Scientist: The target is an (S)-ureidoglycine aminohydrolase cupin domain-containing protein from unclassified Elusimicrobiota, possibly just one domain of it: MEIKVIKADKALVKELGMDSWPVWESPVTEFDWHYDDNETCLFLEGSVTVKNGASETAIEAGDIAVFPKGLACRWQVHKAVKKHYFFGPVAEKLAAR

The starting binder is an antibody Fv, numbered sequentially along its heavy chain (HC) and light chain (LC): VH: QVQLVQSGAEVKKPGSSVKVSCKASGGTSAYLYISWVRQAPGQGLEWMGWIKELSDKTNYAQKFQGRVIITADESSNTAYMELNSLKSEDTAVYYCAKIHESDTIFGPSYPGLYLAIWGQGTMVTVSS VL: DIVLTQTPLSLPVSLGDQASISCRSSQSLLDSNGNNYLHWYLQKPGQSPKLLIYKASNRDSGVPDRFSGSGSGTDFTLKISRVEAEDLGVYFCSQVDEDGRFTFGAGTKLELK

The predicted pose of the binder on its target:
Amino acid sequence: MEIKVIKADKALVKELGMDSWPVWESPVTEFDWHYDDNETCLFLEGSVTVKNGASETAIEAGDIAVFPKGLACRWQVHKAVKKHYFFGPVAEKLAAR
Amino acid sequence: QVQLVQSGAEVKKPGSSVKVSCKASGGTSAYLYISWVRQAPGQGLEWMGWIKELSDKTNYAQKFQGRVIITADESSNTAYMELNSLKSEDTAVYYCAKIHESDTIFGPSYPGLYLAIWGQGTMVTVSS
Amino acid sequence: DIVLTQTPLSLPVSLGDQASISCRSSQSLLDSNGNNYLHWYLQKPGQSPKLLIYKASNRDSGVPDRFSGSGSGTDFTLKISRVEAEDLGVYFCSQVDEDGRFTFGAGTKLELK
Repeated sequence: MEIKVIKADKALVKELGMDSWPVWESPVTEFDWHYDDNETCLFLEGSVTVKNGASETAIEAGDIAVFPKGLACRWQVHKAVKKHYFFGPVAEKLAAR
Repeated sequence: QVQLVQSGAEVKKPGSSVKVSCKASGGTSAYLYISWVRQAPGQGLEWMGWIKELSDKTNYAQKFQGRVIITADESSNTAYMELNSLKSEDTAVYYCAKIHESDTIFGPSYPGLYLAIWGQGTMVTVSS
Repeated sequence: DIVLTQTPLSLPVSLGDQASISCRSSQSLLDSNGNNYLHWYLQKPGQSPKLLIYKASNRDSGVPDRFSGSGSGTDFTLKISRVEAEDLGVYFCSQVDEDGRFTFGAGTKLELK
């Protein structure tokens, strides 16, 4: 299962309106998660490792991450996270990358 | 944890300008969201404005509109406040503070903002 | 424009006293979800302000439980159940309006008799 991670830039953030998306916070913690829909995130603070089977994906502040619908994973939050998030179809510019 | 370190004290003449820096360090935040607040000797707190670096959005108090310029430099993780046309009544301690933007369901909400972490303050003295 | 009126402006106490500080808003700070967007800061002598209470009643991390915030709508109270020397200073209430503009009350100086 593929988690897409790219470095955000301000032009992309503004074009997609990510600043208008709701905000989520998490303390340092670990939890299992299953995605019933795609989630696109802009990480504002913190760092996390997301495990799906044998794969590990590191994500940190300044990253855009896309979690595909159907993903089953474990989050390991290393530094308290703050992110903008959106559930739904993945923007074409993120899908092409 | 996150610390805000401000530039040193300044002595200025009336009519000049001052630019105070506020460097964020020790945190994991990718983008600055910084408010500026001043306090004249023996007086209360007076909000000047803020910048949200993520969107390059600024908001200035009406009293300072036209005299204050608030900027942020992503590469140096530093916010700046420039106050022009200084007068003696601008003598004050100038604080930067990190804005906390908490959990939301429908998008960001301004009333939910608060000033979570404050810099040490920068004394600006305006005298002839 | 929203005006925050703090009373009293000066509150002389003895150590161990209970203290109560009022903040009144010219407009309701209660939203449709039940949040009251009134915040409290403490500025100790010679120091920067520090967050004490957010959203009327939530203590910031590390704030002792002798501090409690209460109130709703337009009337808010900060209480200290037993004043200690480290609690002396100036207490400010604050709000942010729908346009993102911050305001502060004039402050209440908690000082020894």

How does it sit?

Colleague: The prediction cannot place it reliably on the target. All structures and effects here come from computation, not experiment.

Scientist: Imagine HC Ser29Ile in CDR-H1 with HC Thr104Val in CDR-H3. How would affinity compare?

Colleague: Predicted affinity is lower. Both swaps replace hydroxyls with hydrocarbon, but neither design docks convincingly, so contacts cannot explain it. We keep the start.

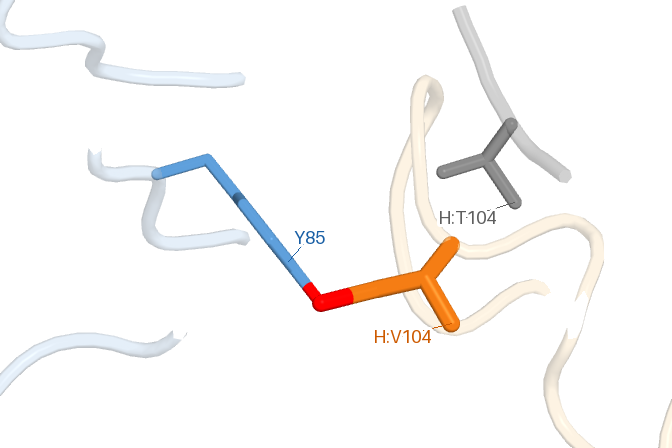
HC Thr104Val near target Tyr85, with the old binder overlaid on the new pose, the old side chain gray, the new orange and target residues blue. The close-ups each come from a single predicted structure, whose polar contacts are dashed; some don't hold up in repeat predictions, and the text doesn't count them.

Scientist: Does HC Lys52Leu in CDR-H2, with HC Pro108Thr in CDR-H3, make a stronger binder?

Colleague: No, it is predicted weaker. A charge and a rigid ring go, and there is still no dependable pose to interpret. The start remains the working design.

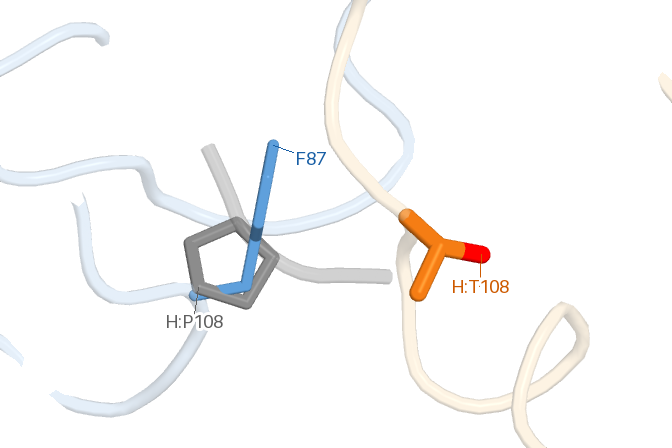
HC Pro108Thr near target Phe87, with the old binder overlaid on the new pose.

Scientist: Your verdict on HC Lys57Arg in CDR-H2 with HC Asp103Glu in CDR-H3?

Colleague: A large predicted help, and both carry forward. A defined pose emerges. HC Arg57 forms a salt bridge with target Asp19, hydrogen-bonds to target Lys14's backbone and rests against both. HC Glu103 lies against target Trp24 and Glu25, hydrogen-bonding to the latter's backbone. Each swap preserves charge while extending reach, which may matter, though this round cannot divide the credit.

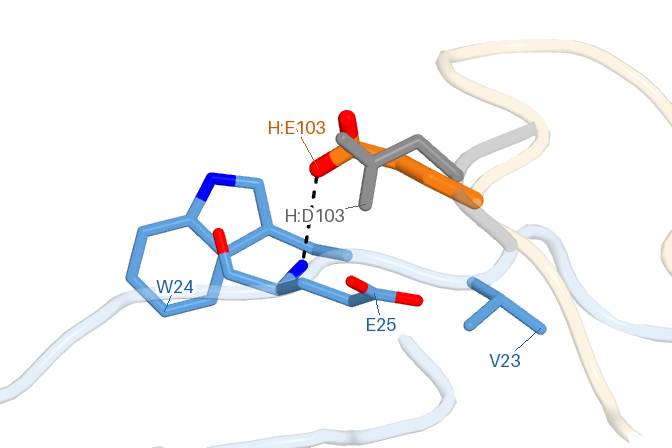
HC Asp103Glu beside target Val23, Trp24 and Glu25.

Scientist: Which way would HC Phe106Pro, in CDR-H3, move binding?

Colleague: Sharply downward in the prediction, so we drop it. The phenylalanine only grazes target Pro22 and Tyr85, yet with proline the pose becomes uncertain. Perhaps proline's constrained backbone distorts the loop.

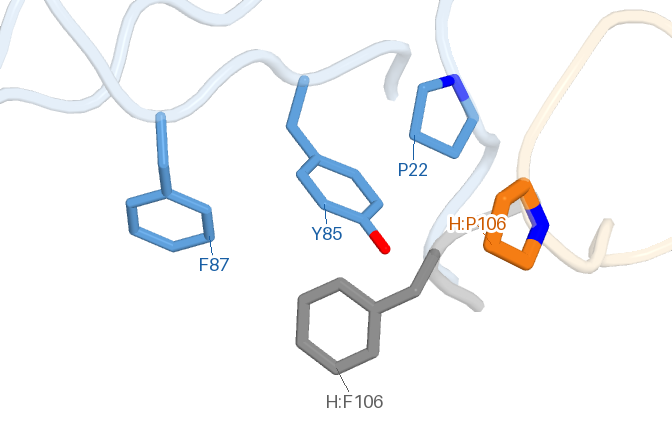
HC Phe106Pro with target Pro22, Tyr85 and Phe87.

Scientist: Could HC Thr104Ile boost binding?

Colleague: No, it is expected to reduce binding greatly. The threonine hydrogen-bonds to target Val23's backbone through both its own backbone and its side chain. Isoleucine lacks the hydroxyl, which plausibly explains why no reliable pose survives. Threonine stays.

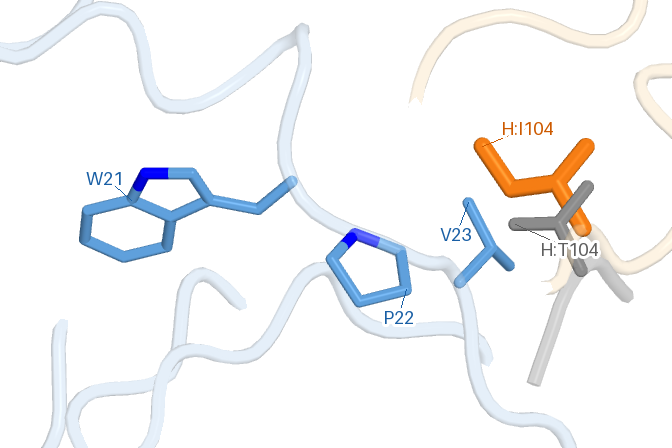
HC Thr104Ile with target Trp21, Pro22 and Val23.

Scientist: How does HC Ser109Asp, in CDR-H3, affect the bound state?

Colleague: The modelled complex is strongly destabilised, so serine stays. It makes a backbone-to-backbone hydrogen bond with target Ser20, whereas aspartate finds no lasting partner. HC Arg57 also loses its bond to target Lys14 and its packing on target Asp19, while HC Glu53 trades a hydrogen bond with target Lys10 for a salt bridge. The added negative charge may shift the fit.

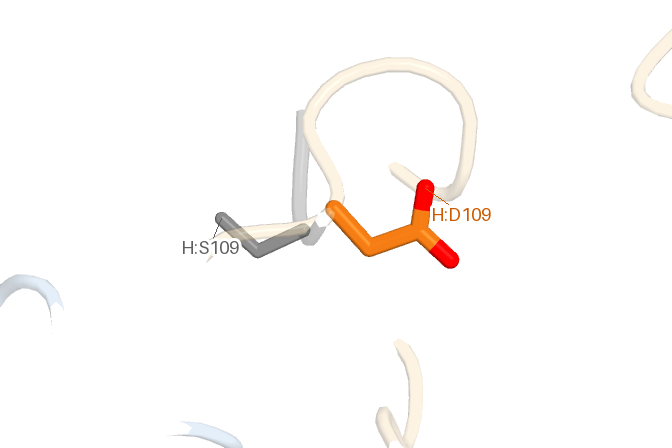
HC Ser109Asp, with the old binder overlaid on the new pose and no target residue close enough to draw.

Scientist: Picture the working design with HC Arg57Pro and HC Pro108Gly. How does affinity compare?

Colleague: It is predicted far lower, without a trustworthy pose, and neither is kept. Proline cannot supply arginine's salt bridge, while glycine may loosen CDR-H3 where HC Pro108 brushes target Ser20. Either could be responsible.

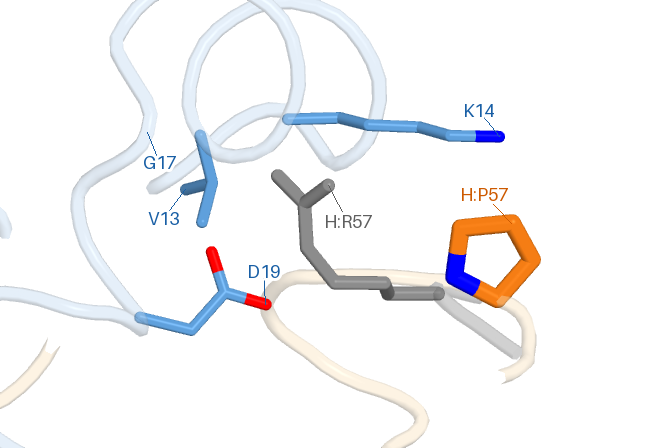
HC Arg57Pro with target Val13, Lys14, Gly17 and Asp19, the variant overlaid on the earlier pose.

Scientist: Is a variant with HC Thr104Val and HC Gly107His stronger?

Colleague: No, much weaker by prediction, and we discard both. Valine removes the hydroxyl that bonds to target Val23, and histidine adds bulk where CDR-H3's glycine skims target Trp21 and Pro22. The pose turns unreliable, possibly for both reasons.

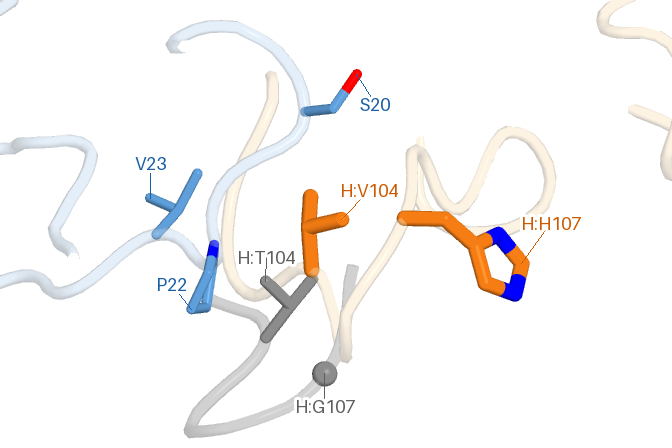
HC Thr104Val and HC Gly107His with target Ser20, Pro22 and Val23.

Scientist: Is HC Leu54Val, in CDR-H2, a help, a hindrance or neither?

Colleague: A predicted help, and it joins the working design. Leucine packs against target Leu42; valine reaches target Val13 as well. In CDR-H1, HC Thr28 gains a hydrogen bond to target Glu45, and HC Ala30 pairs backbones with target Leu44. The shorter hydrophobic side chain may let both loops settle closer.

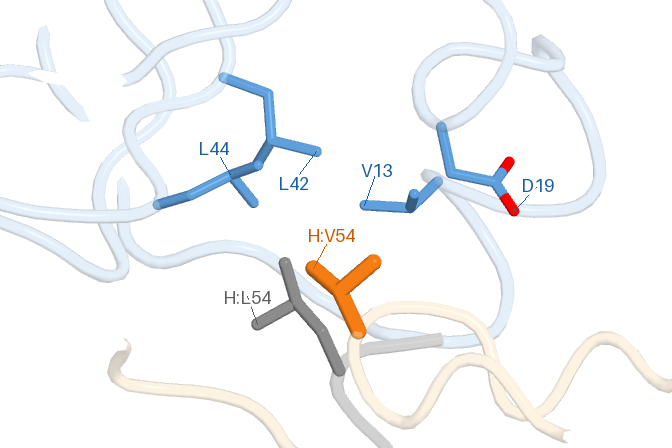
HC Leu54Val with target Val13, Asp19, Leu42 and Leu44.

Scientist: In what direction does HC Ser109Lys move binding?

Colleague: Upward in the model, so we keep it. The contacts don't explain this: serine's bond to target Ser20 goes, lysine has no stable partner, and HC Ser55 and Arg57 lose some packing. Since aspartate here fares badly, longer-range attraction to acidic target residues is one possibility.

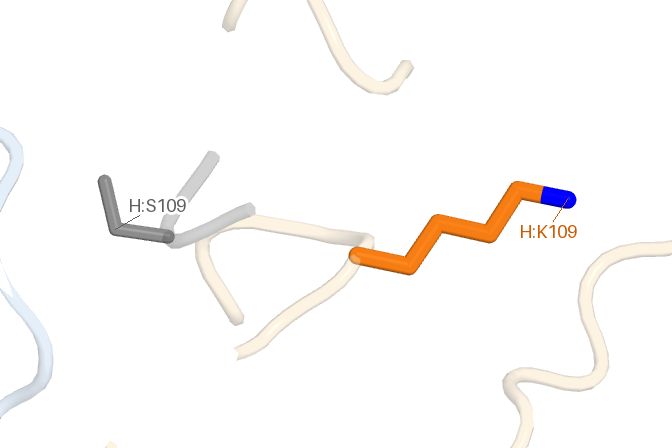
HC Ser109Lys, with the old binder overlaid on the new pose and no target residue near enough to show.

Scientist: Could HC Glu53Ile, in CDR-H2, with HC Glu103Arg improve binding?

Colleague: No, predicted binding falls steeply, and neither stays. HC Glu53 only brushes target Lys10, but HC Glu103 is well engaged with target Trp24 and Glu25. With both changed, the pose is unresolved. I suspect the charge reversal, though it isn't isolated.

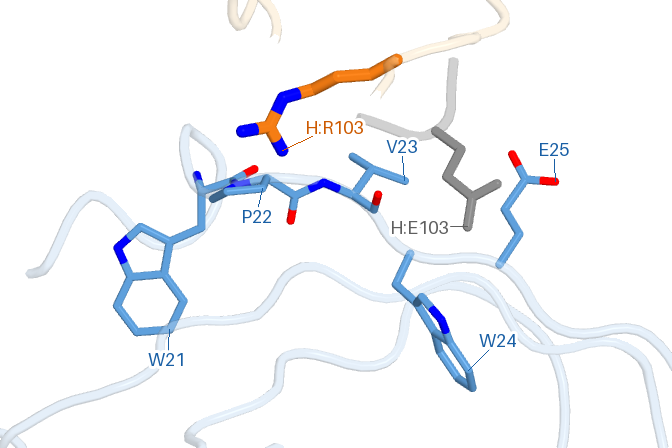
HC Glu103Arg with target Trp21 through Glu25, the variant overlaid on the earlier pose.

Scientist: What does HC Arg57Asn do to the bound state?

Colleague: It greatly destabilises the predicted complex, so arginine stays. Asparagine touches target Lys14 and hydrogen-bonds to target Asp19, and HC Asp56 gains packing on target Lys10. But the salt bridge and the bond to Lys14's backbone disappear. A short, neutral amide apparently cannot replace arginine's reach and charge.

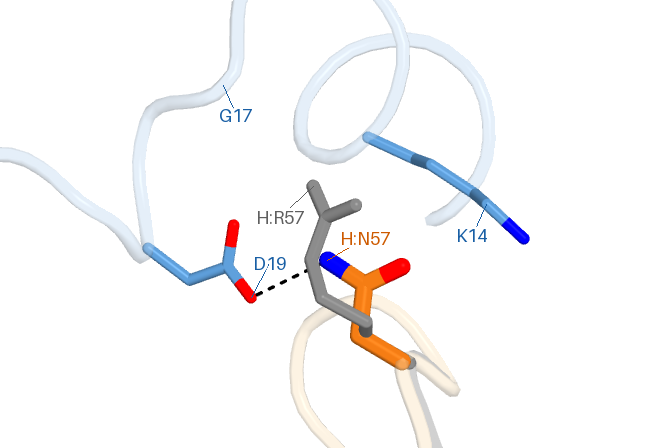
HC Arg57Asn with target Lys14, Gly17 and Asp19.

Scientist: Suppose only HC Ile105Asn, in CDR-H3, differs from the working design. How does affinity compare?

Colleague: It is predicted roughly unchanged, so isoleucine remains. A glancing contact with target Tyr85 becomes a hydrogen bond, which may merely repay the cost of taking the amide out of water.

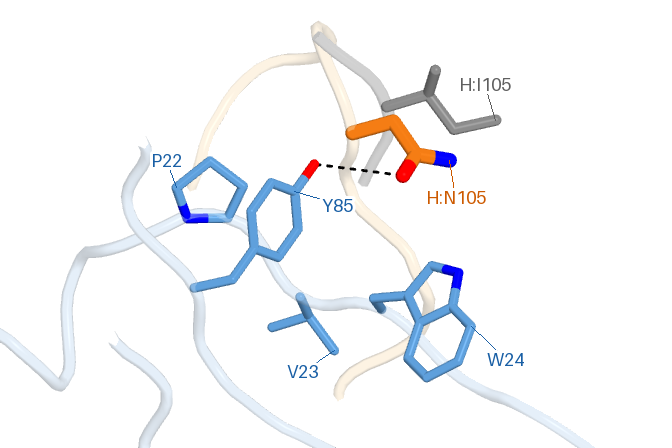
HC Ile105Asn with target Pro22, Val23, Trp24 and Tyr85.

Scientist: Is the HC Glu103Trp variant stronger?

Colleague: No, it is predicted far weaker and is set aside. Tryptophan lies against target Trp21, Pro22 and Val23 and pairs backbones with Val23, giving up glutamate's contacts with target Trp24 and Glu25. HC Thr104 loses both its bonds to Val23, suggesting the loop slips out of register.

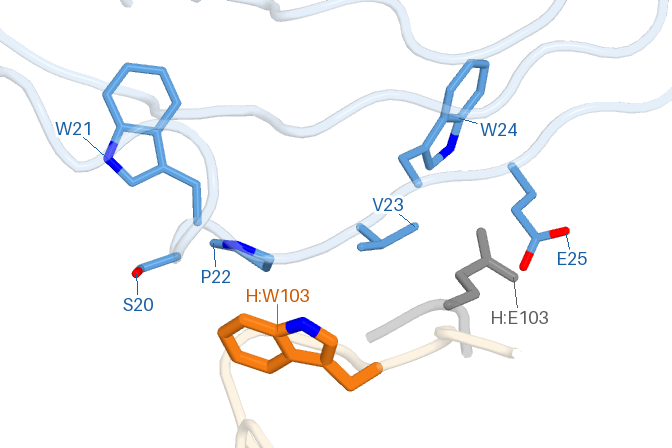
HC Glu103Trp with target Ser20 through Glu25.

Scientist: And your verdict on HC Glu103His with HC Thr104Val?

Colleague: A large predicted hindrance, so neither is kept. Histidine touches target Val23 and Trp24 and bonds to Val23's backbone, but the bond to target Glu25 is gone. Valine only skims target Pro22 and Val23, losing threonine's bonds to Val23 and target Tyr85. Both losses may contribute.

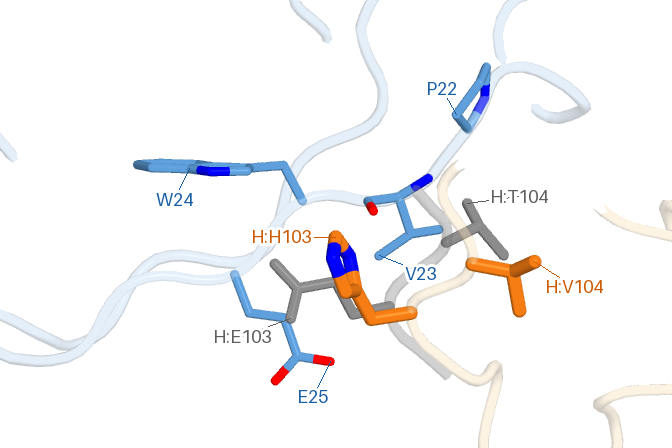
HC Glu103His and HC Thr104Val with target Pro22 through Glu25.

Scientist: Which design comes out best overall?

Colleague: The one carrying HC Leu54Val, Lys57Arg, Asp103Glu and Ser109Lys, with a confident pose and far better predicted binding than the start: VH: QVQLVQSGAEVKKPGSSVKVSCKASGGTSAYLYISWVRQAPGQGLEWMGWIKEVSDRTNYAQKFQGRVIITADESSNTAYMELNSLKSEDTAVYYCAKIHESETIFGPKYPGLYLAIWGQGTMVTVSS VL: DIVLTQTPLSLPVSLGDQASISCRSSQSLLDSNGNNYLHWYLQKPGQSPKLLIYKASNRDSGVPDRFSGSGSGTDFTLKISRVEAEDLGVYFCSQVDEDGRFTFGAGTKLELK

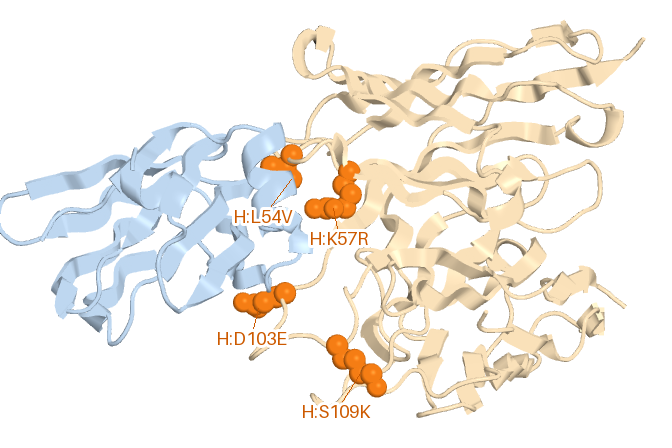
The whole final complex, target pale blue and binder pale orange, with side chains that differ from the start as orange spheres.

Scientist: So what does this target want from a binder?

Colleague: The predictions favor an interface carried by the HC, with no LC contacts evident. In CDR-H3, they favor glutamate at 103 and threonine's hydroxyl at 104, hydrogen-bonding along the target strand from Val23 to Glu25. In CDR-H2, they favor arginine at 57 for target Asp19 and Lys14, and compact valine at 54 against target Leu42 and Leu44.

Around these, HC Lys52 bonds to target Asp19 and His84, HC Asp56 and framework Glu74 form salt bridges with target Lys10, and CDR-H1 meets target Leu44 and Glu45, though no single swap tests these contacts. Lysine is preferred at HC 109, and HC 105 accepts isoleucine or asparagine.

The predictions argue against tryptophan at HC 103, hydrocarbon in place of HC Thr104's hydroxyl, a short neutral residue at HC 57, proline at HC 106 and aspartate at HC 109.